Biochemist: The target is a DUF721 domain-containing protein from Bacteroidota: MIEMENRDVPERKEKKISDVIQRVYNKYRITQKMDEIELVKVWEDIVGELISRHTSSISMKGKTLYVTFDQAPLKNEMFLQKELIIKAVNERMGEGFLKKIFIG

The starting nanobody, numbered sequentially, is: DVQLVESGGGLVNPGGSLRLSCAASGRPFSFLSFGWFRQAPGKEREFVVAIDPDGNTYDAVSLEGRFTISRDNAKNTVYLQINSLRPEDTAVYYCASGFFIRLRGLIPPENFNYWGQGTLVTVSS

The predicted pose of the binder on its target:
């Protein structure tokens, strides 16, 4: 019994469809306004549960994050840490995602 | 400014235990992270343990869980419990505080903004 020989088809380098869609989705998501639920989740991932519970409001307009807190000592500490907050958000979301933070 | 004052250092026998305290003042204790570092003579300052505002703890793997950090927000105090002391644990122990202390799974000393003056622990040979 002779086994039939399979010809190798030249292997083409194809990008996985999932990889291309993911790259486009990530770029599209970076340029769109984030809904409030996702922004709250990202915030909690960065600052932790305790600080998130004491965040009275959070929103984003353009590349500026607007946050308020229900305790003055927390507000003052977050104000002193503005540059670290921006760095942490951009490490999580991508370079250039956030440029400013306003603490009301 | 945060002010940190360590206490509880001293001379101990090998195999003993010791509890160090770090009293913090000047800023809201409950929103800060704290860490313990140590520096043996002639060596670089090394990370020991840390605790964040949510109570998560992080420890140096090489220390085999012999070092436990805790915090008491009501007393504005952080503790370091050291068990099974060895002569190589002889060092000055520093309390440190910061806000965002982790970076990509690491806890570099540069992320700590405030440092105590240290307390000496000597484990006899």
């Amino acid at each position: 019994m002779i086994e039939m020989e399979n010809r190798d088809v030249p292997e083409r380098k194809e990008k996985k469809i999932s990889d291309v869609i993911q790259r486009v989705y990530n770029k599209y998501r970076i340029t769109q306004k984030m809904d409030e639920i996702e922004l709250v989740k990202v915030w909690e991932d960065i600052v932790g549960e305790l600080i998130s519970r004491h965040t009275s409001s959070i929103s984003m307009k353009g590349k500026t994050l607007y946050v308020t807190f229900d305790q003055a000592p927390l507000k003052n500490e977050m104000f002193l840490q503005k540059e670290l907050i921006i760095k942490a958000v951009n490490e999580r979301m991508g370079e250039g995602f956030l440029k400013k933070i306003f603490i009301g | 400014d945060v002010q940190l004052v360590e206490s509880g250092g001293g001379l101990v026998n090998p195999g003993g235990s010791l509890r160090l305290s770090c009293a913090a003042s000047g800023r809201p204790f409950s929103f800060l992270s704290f860490g313990w570092f140590r520096q043996a003579p002639g060596k670089e300052r090394e990370f020991v343990v840390a605790i964040d505002p949510d109570g998560n703890t992080y420890d140096a793997v090489s220390l085999e869980g012999r070092f436990t950090i805790s915090r008491d927000n009501a007393k504005n105090t952080v503790y370091l419990q050291i068990n099974s002391l060895r002569p190589e644990d002889t060092a000055v122990y520093y309390c440190a505080s910061g806000f965002f202390i982790r970076l990509r799974g690491l806890i570099p000393p540069e992320n700590f903004n405030y440092w105590g003056q240290g307390t000496l622990v000597t484990v006899s040979s």

Structural biologist: All structures and binding outcomes here are computed, not measured.

Biochemist: What does alanine in place of the binder's Pro28, in CDR1, do?

Structural biologist: It gives a predicted gain and is kept. Alanine still rests against target Pro73, which binder Arg27 now also reaches. Removing proline's ring may let the loop settle better.

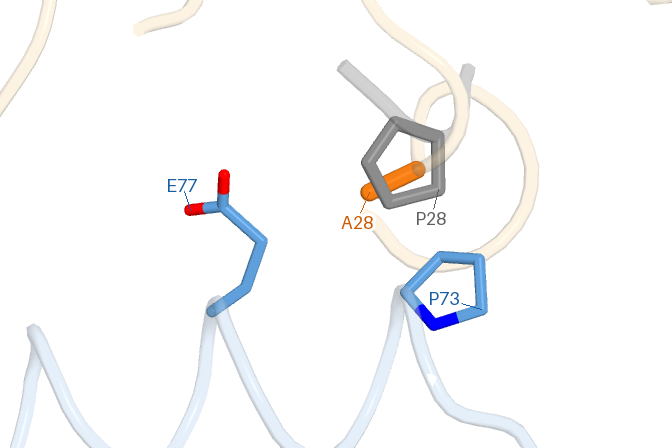
Alanine in place of Pro28 near target Pro73 and Glu77, with the old side chain gray, the new orange and target residues blue. Only one of the repeated predictions is pictured each time, with dashes for its possible hydrogen bonds; only those that persist from model to model count as bonds in the text.

Biochemist: And threonine in place of Pro53 and alanine in place of Asp54 in CDR2, with histidine in place of Arg102 in CDR3?

Structural biologist: Computed binding falls sharply, and no reliable pose emerges. Pro53 lay against target Leu50, while Asp54 hydrogen-bonded to the backbone of Glu49 and Leu50. Alanine's side chain cannot do that, a plausible cause.

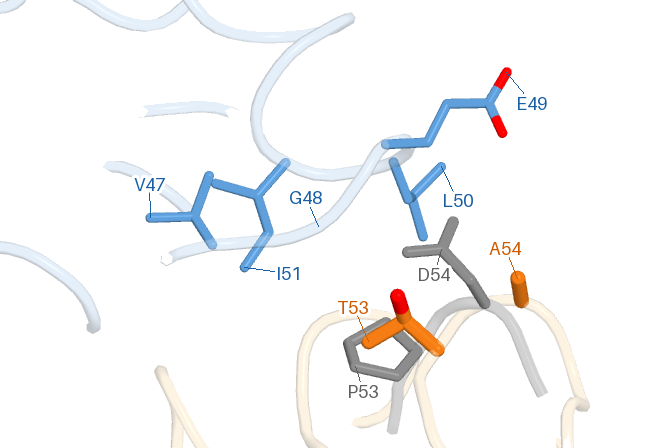
Alanine in place of Asp54 and threonine in place of Pro53, near target Glu49 and Leu50.

Biochemist: What about leucine in place of Ala28, histidine in place of Phe31 and lysine in place of Leu32?

Structural biologist: A large predicted loss, with no dependable placement. Phe31 nestled among target Leu50, Ile51, His54, Gln71 and Leu74. That largely nonpolar patch may suit histidine poorly, though the other edits could contribute.

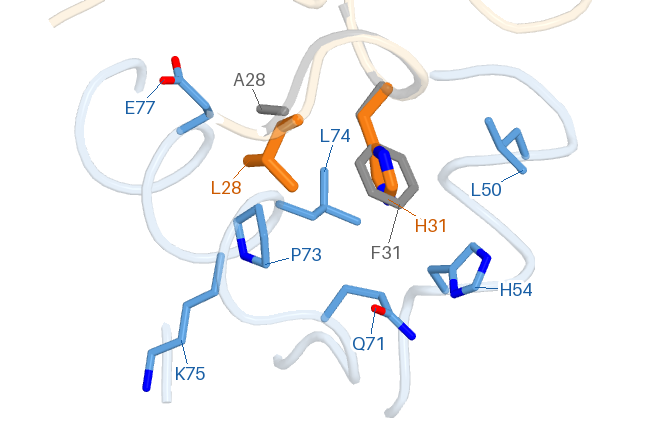
Histidine in place of Phe31 and leucine in place of Ala28, overlaid on the earlier pose near target Leu50 and Pro73.

Biochemist: Lysine in place of Arg27, glutamate in place of Phe31 and leucine in place of Phe100?

Structural biologist: Computed binding drops steeply, leaving the pose uncertain. Burying a charge at position 31 is probably costly. Arg27's contact with target Pro73, and Phe100's with Ile46, Val47, Leu84, Ile85 and Ala88, may suffer too.

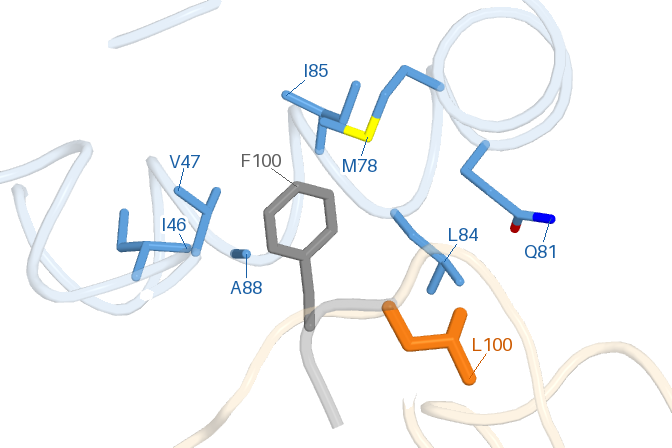
Leucine in place of Phe100, overlaid on the earlier pose near target Ile46, Val47 and Ile85.

Biochemist: How does phenylalanine in place of Tyr114, in CDR3, fare?

Structural biologist: Computed binding goes down. Without the hydroxyl, the hydrogen bond to target Glu77 disappears, along with the ring's packing. The binder shifts and CDR1 leaves target Pro73, suggesting that this bond steadies the pose.

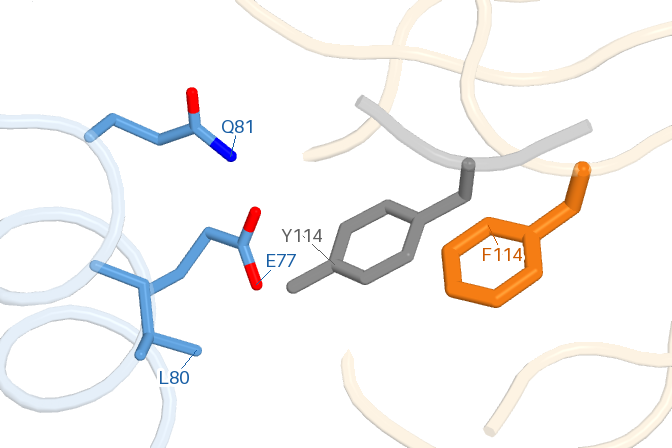
Phenylalanine in place of Tyr114, near target Glu77 and Gln81.

Biochemist: Methionine in place of Ser30, tyrosine in place of Leu103 and alanine in place of Asn113?

Structural biologist: A predicted gain makes this the best design so far. Met30 packs against target Leu50, which serine only grazed. Tyr103 keeps only target Glu91 of leucine's partners, and Ala113 touches Gln81 without asparagine's hydrogen bond. The pose shifts, and binder Asp59 forms a salt bridge with target Arg7. No single edit can take the credit.

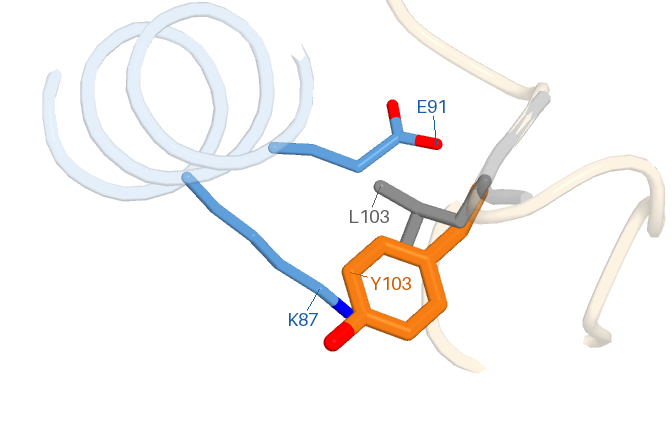
Tyrosine in place of Leu103 near target Lys87 and Glu91, with the old binder overlaid on the new pose.

Biochemist: What of glutamate in place of Asp54, aspartate in place of Phe100 and phenylalanine in place of Leu106?

Structural biologist: The predicted loss is large. Glu54 bonds to the target backbone at Leu50 but no longer Glu49, and Phe106 loses leucine's contact with target Glu3. Asp100 gives up the ring's packing and brings charge toward a hydrophobic surface, probably unfavorably.

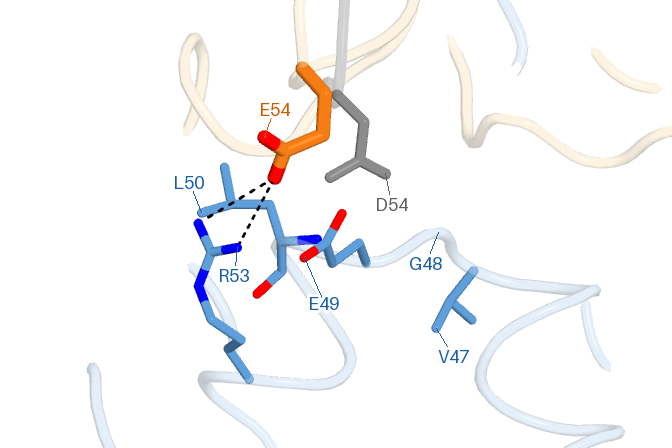
Glutamate in place of Asp54, near target Glu49 and Leu50.

Biochemist: Leucine in place of Ile101 and phenylalanine in place of Gly105?

Structural biologist: Computed binding goes up, and both carry forward. Their own contacts don't explain it: Leu101 only brushes target Ile46, and Phe105 has no consistent partner. Binder Phe99 does gain a backbone hydrogen bond to target Gln81.

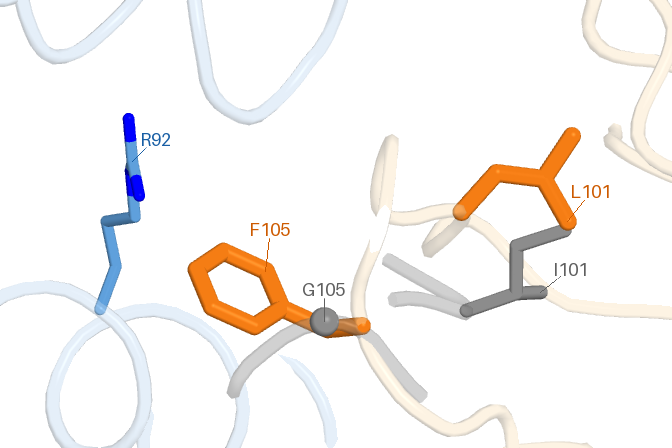
Leucine in place of Ile101 and phenylalanine in place of Gly105 near target Arg92, with the old binder overlaid on the new pose.

Biochemist: Serine in place of Phe31, histidine in place of Asp54 and tyrosine in place of Asn111?

Structural biologist: This variant suffers a large predicted loss and cannot be placed reliably. Asn111 hardly met the target, so the likelier cause is removing Phe31's packing and Asp54's hydrogen bonds, both around target Leu50.

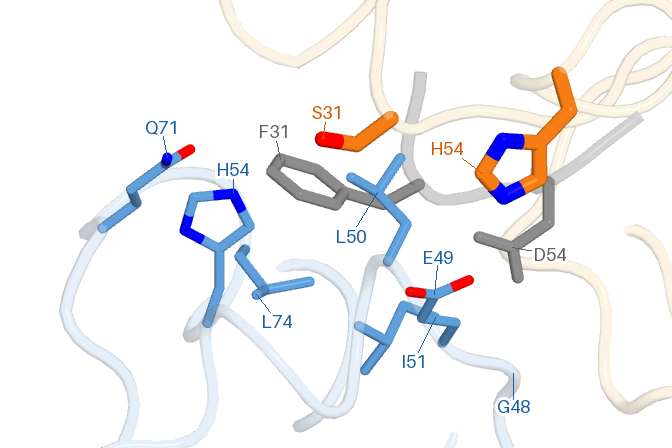
Serine in place of Phe31 and histidine in place of Asp54, near target Glu49, Leu50 and Leu74.

Biochemist: How about valine in place of Gly98, isoleucine in place of Phe99 and serine in place of Phe100?

Structural biologist: That brings a predicted gain, and all three stay. In a shifted pose, Ile99 retains target Glu77, Met78 and Gln81, trading Ile51 and Leu74 for Ile85. Phe100 had already lost its stable contacts, whereas Ser100 bonds to target Val47's backbone and touches Ile51. Val98 makes little contact, but binder Phe105 now reaches target Ala88.

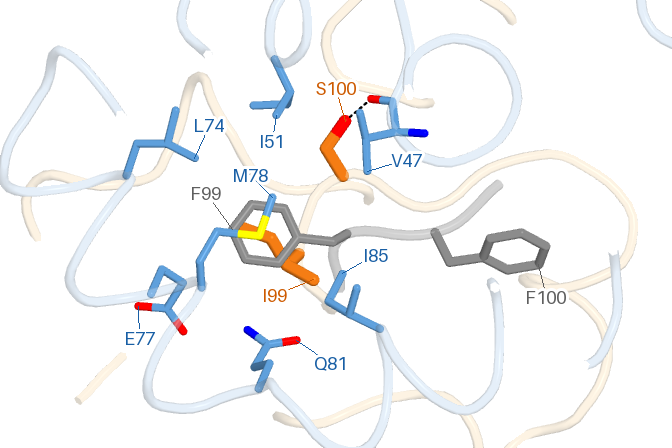
Isoleucine in place of Phe99 and serine in place of Phe100, near target Val47, Met78 and Gln81.

Biochemist: Arginine in place of Ile99 and tyrosine in place of Phe105?

Structural biologist: Computed binding goes far down. The pose moves, with Arg99 leaving target Glu77, Met78 and Ile85 for Leu80. Tyr105 keeps target Ala88 but loses Leu84, Lys87 and Glu91. Both sites may prefer less polar side chains.

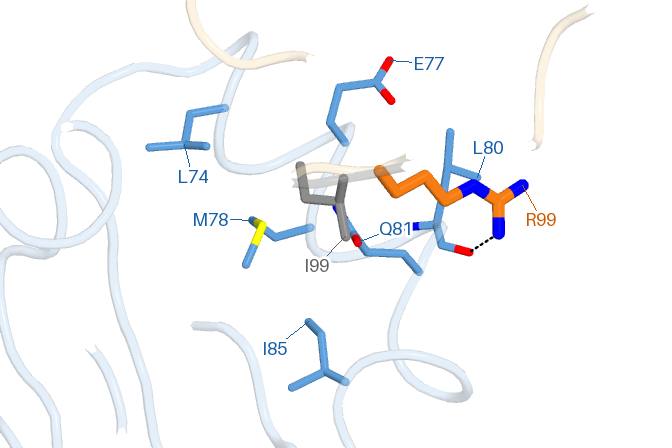
Arginine in place of Ile99, near target Met78, Leu80 and Gln81.

Biochemist: Tyrosine in place of Asn56, methionine in place of Leu101 and aspartate in place of Ala113?

Structural biologist: A large predicted loss follows. Tyr56 makes scant contact, Met101 trades target Ala88 for Leu84, and Asp113 adds a hydrogen bond to Gln81. Binder Ile99 loses target Ile85, but these changes hardly explain so steep a drop.

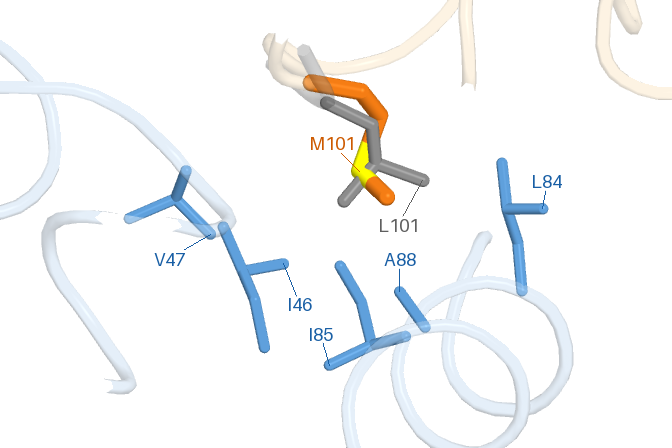
Methionine in place of Leu101, near target Leu84, Ile85 and Ala88.

Biochemist: And alanine in place of Pro53, valine in place of Ile99 and leucine in place of Asn111?

Structural biologist: Computed binding is about level, so the best design so far stands. Val99 misses target Ile85, while Leu111 exchanges a hydrogen bond to Lys87 for packing against Leu84 and Lys87. The effects may cancel.

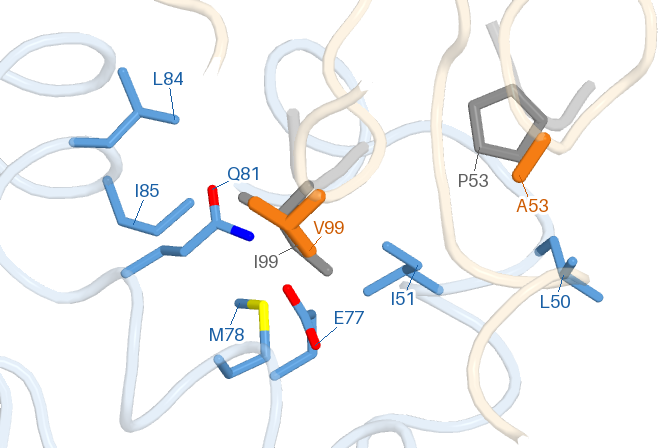
Valine in place of Ile99 and alanine in place of Pro53, near target Leu50, Met78 and Ile85.

Biochemist: Alanine in place of Ser33, in CDR1?

Structural biologist: Predicted binding is essentially unchanged, and the edit is dropped. Neither side chain steadily engages the target.

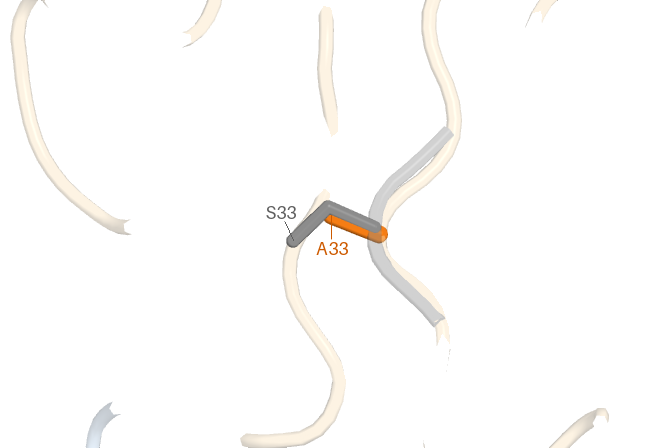
Alanine in place of Ser33, with no target residue close enough to draw.

Biochemist: Methionine in place of Asp59, asparagine in place of Ser100 and asparagine in place of Tyr114?

Structural biologist: Computed binding holds roughly steady, and none is kept. Asn100 preserves the bond to target Val47, but the links to target Arg7 and Glu77 from positions 59 and 114 go. The pose shifts, bringing binder Arg102 against target Arg92. The contacts don't show why those losses are tolerated.

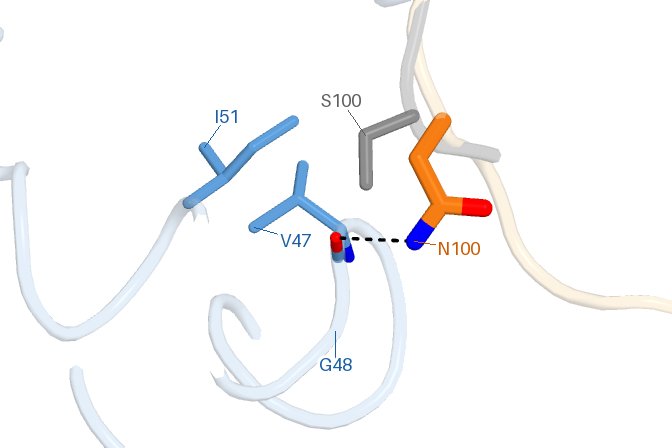
Asparagine in place of Ser100, near target Val47 and Ile51.

Biochemist: What about alanine in place of Pro53, glycine in place of Arg102 and tyrosine in place of Phe112?

Structural biologist: Computed binding rises, and these are kept. Arg102 bonded to target Asp45's backbone and leaned on Ile46; Gly102 bonds backbone to backbone with Ile46, perhaps helped by its flexibility. Binder Ser100 loses its contacts. Ala53 only skims target Leu50 and Tyr112 has no stable partner, though either could matter indirectly.

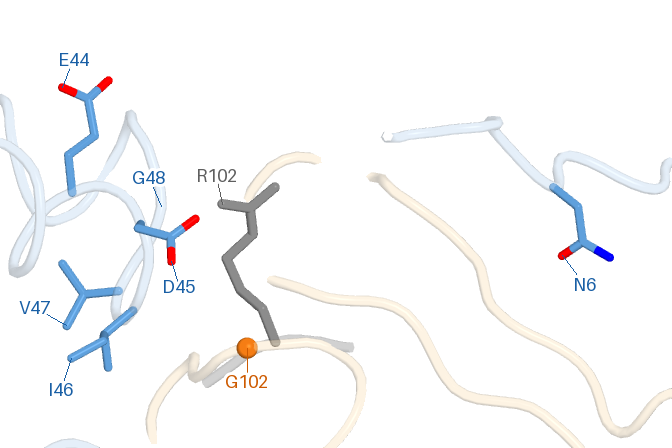
Glycine in place of Arg102, near target Asp45 and Ile46.

Biochemist: Which design is best overall?

Structural biologist: That variant, with a large predicted gain over the start and a confidently modelled interface: DVQLVESGGGLVNPGGSLRLSCAASGRAFMFLSFGWFRQAPGKEREFVVAIDADGNTYDAVSLEGRFTISRDNAKNTVYLQINSLRPEDTAVYYCASVISLGYRFLIPPENYAYWGQGTLVTVSS

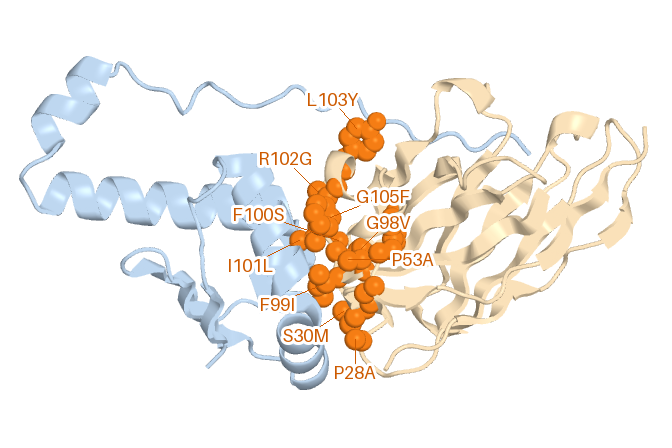
The whole final complex, target pale blue and binder pale orange, with side chains that differ from the start as orange spheres.

Biochemist: So what does this target want from a binder?

Structural biologist: The predictions favor hydrophobic packing on its helices: Phe31 among target Leu50, Ile51 and Leu74, Met30 on Leu50, a small Ala28 against Pro73, nonpolar Ile99 by Met78 and Ile85, and Leu101 and Phe105 around Ala88.

They also favor hydrogen bonds to the target backbone, from Asp54 to Glu49 and Leu50 and from Gly102 to Ile46. Tyrosine at 114, bonding to target Glu77, beats phenylalanine, although one variant tolerates asparagine. Position 100 need not be aromatic and accepts small, neutral polar residues.

They disfavor polar replacements for Phe31, replacing Asp54, and charge at 99 or 100, though each of those warnings rests on edits made in combination.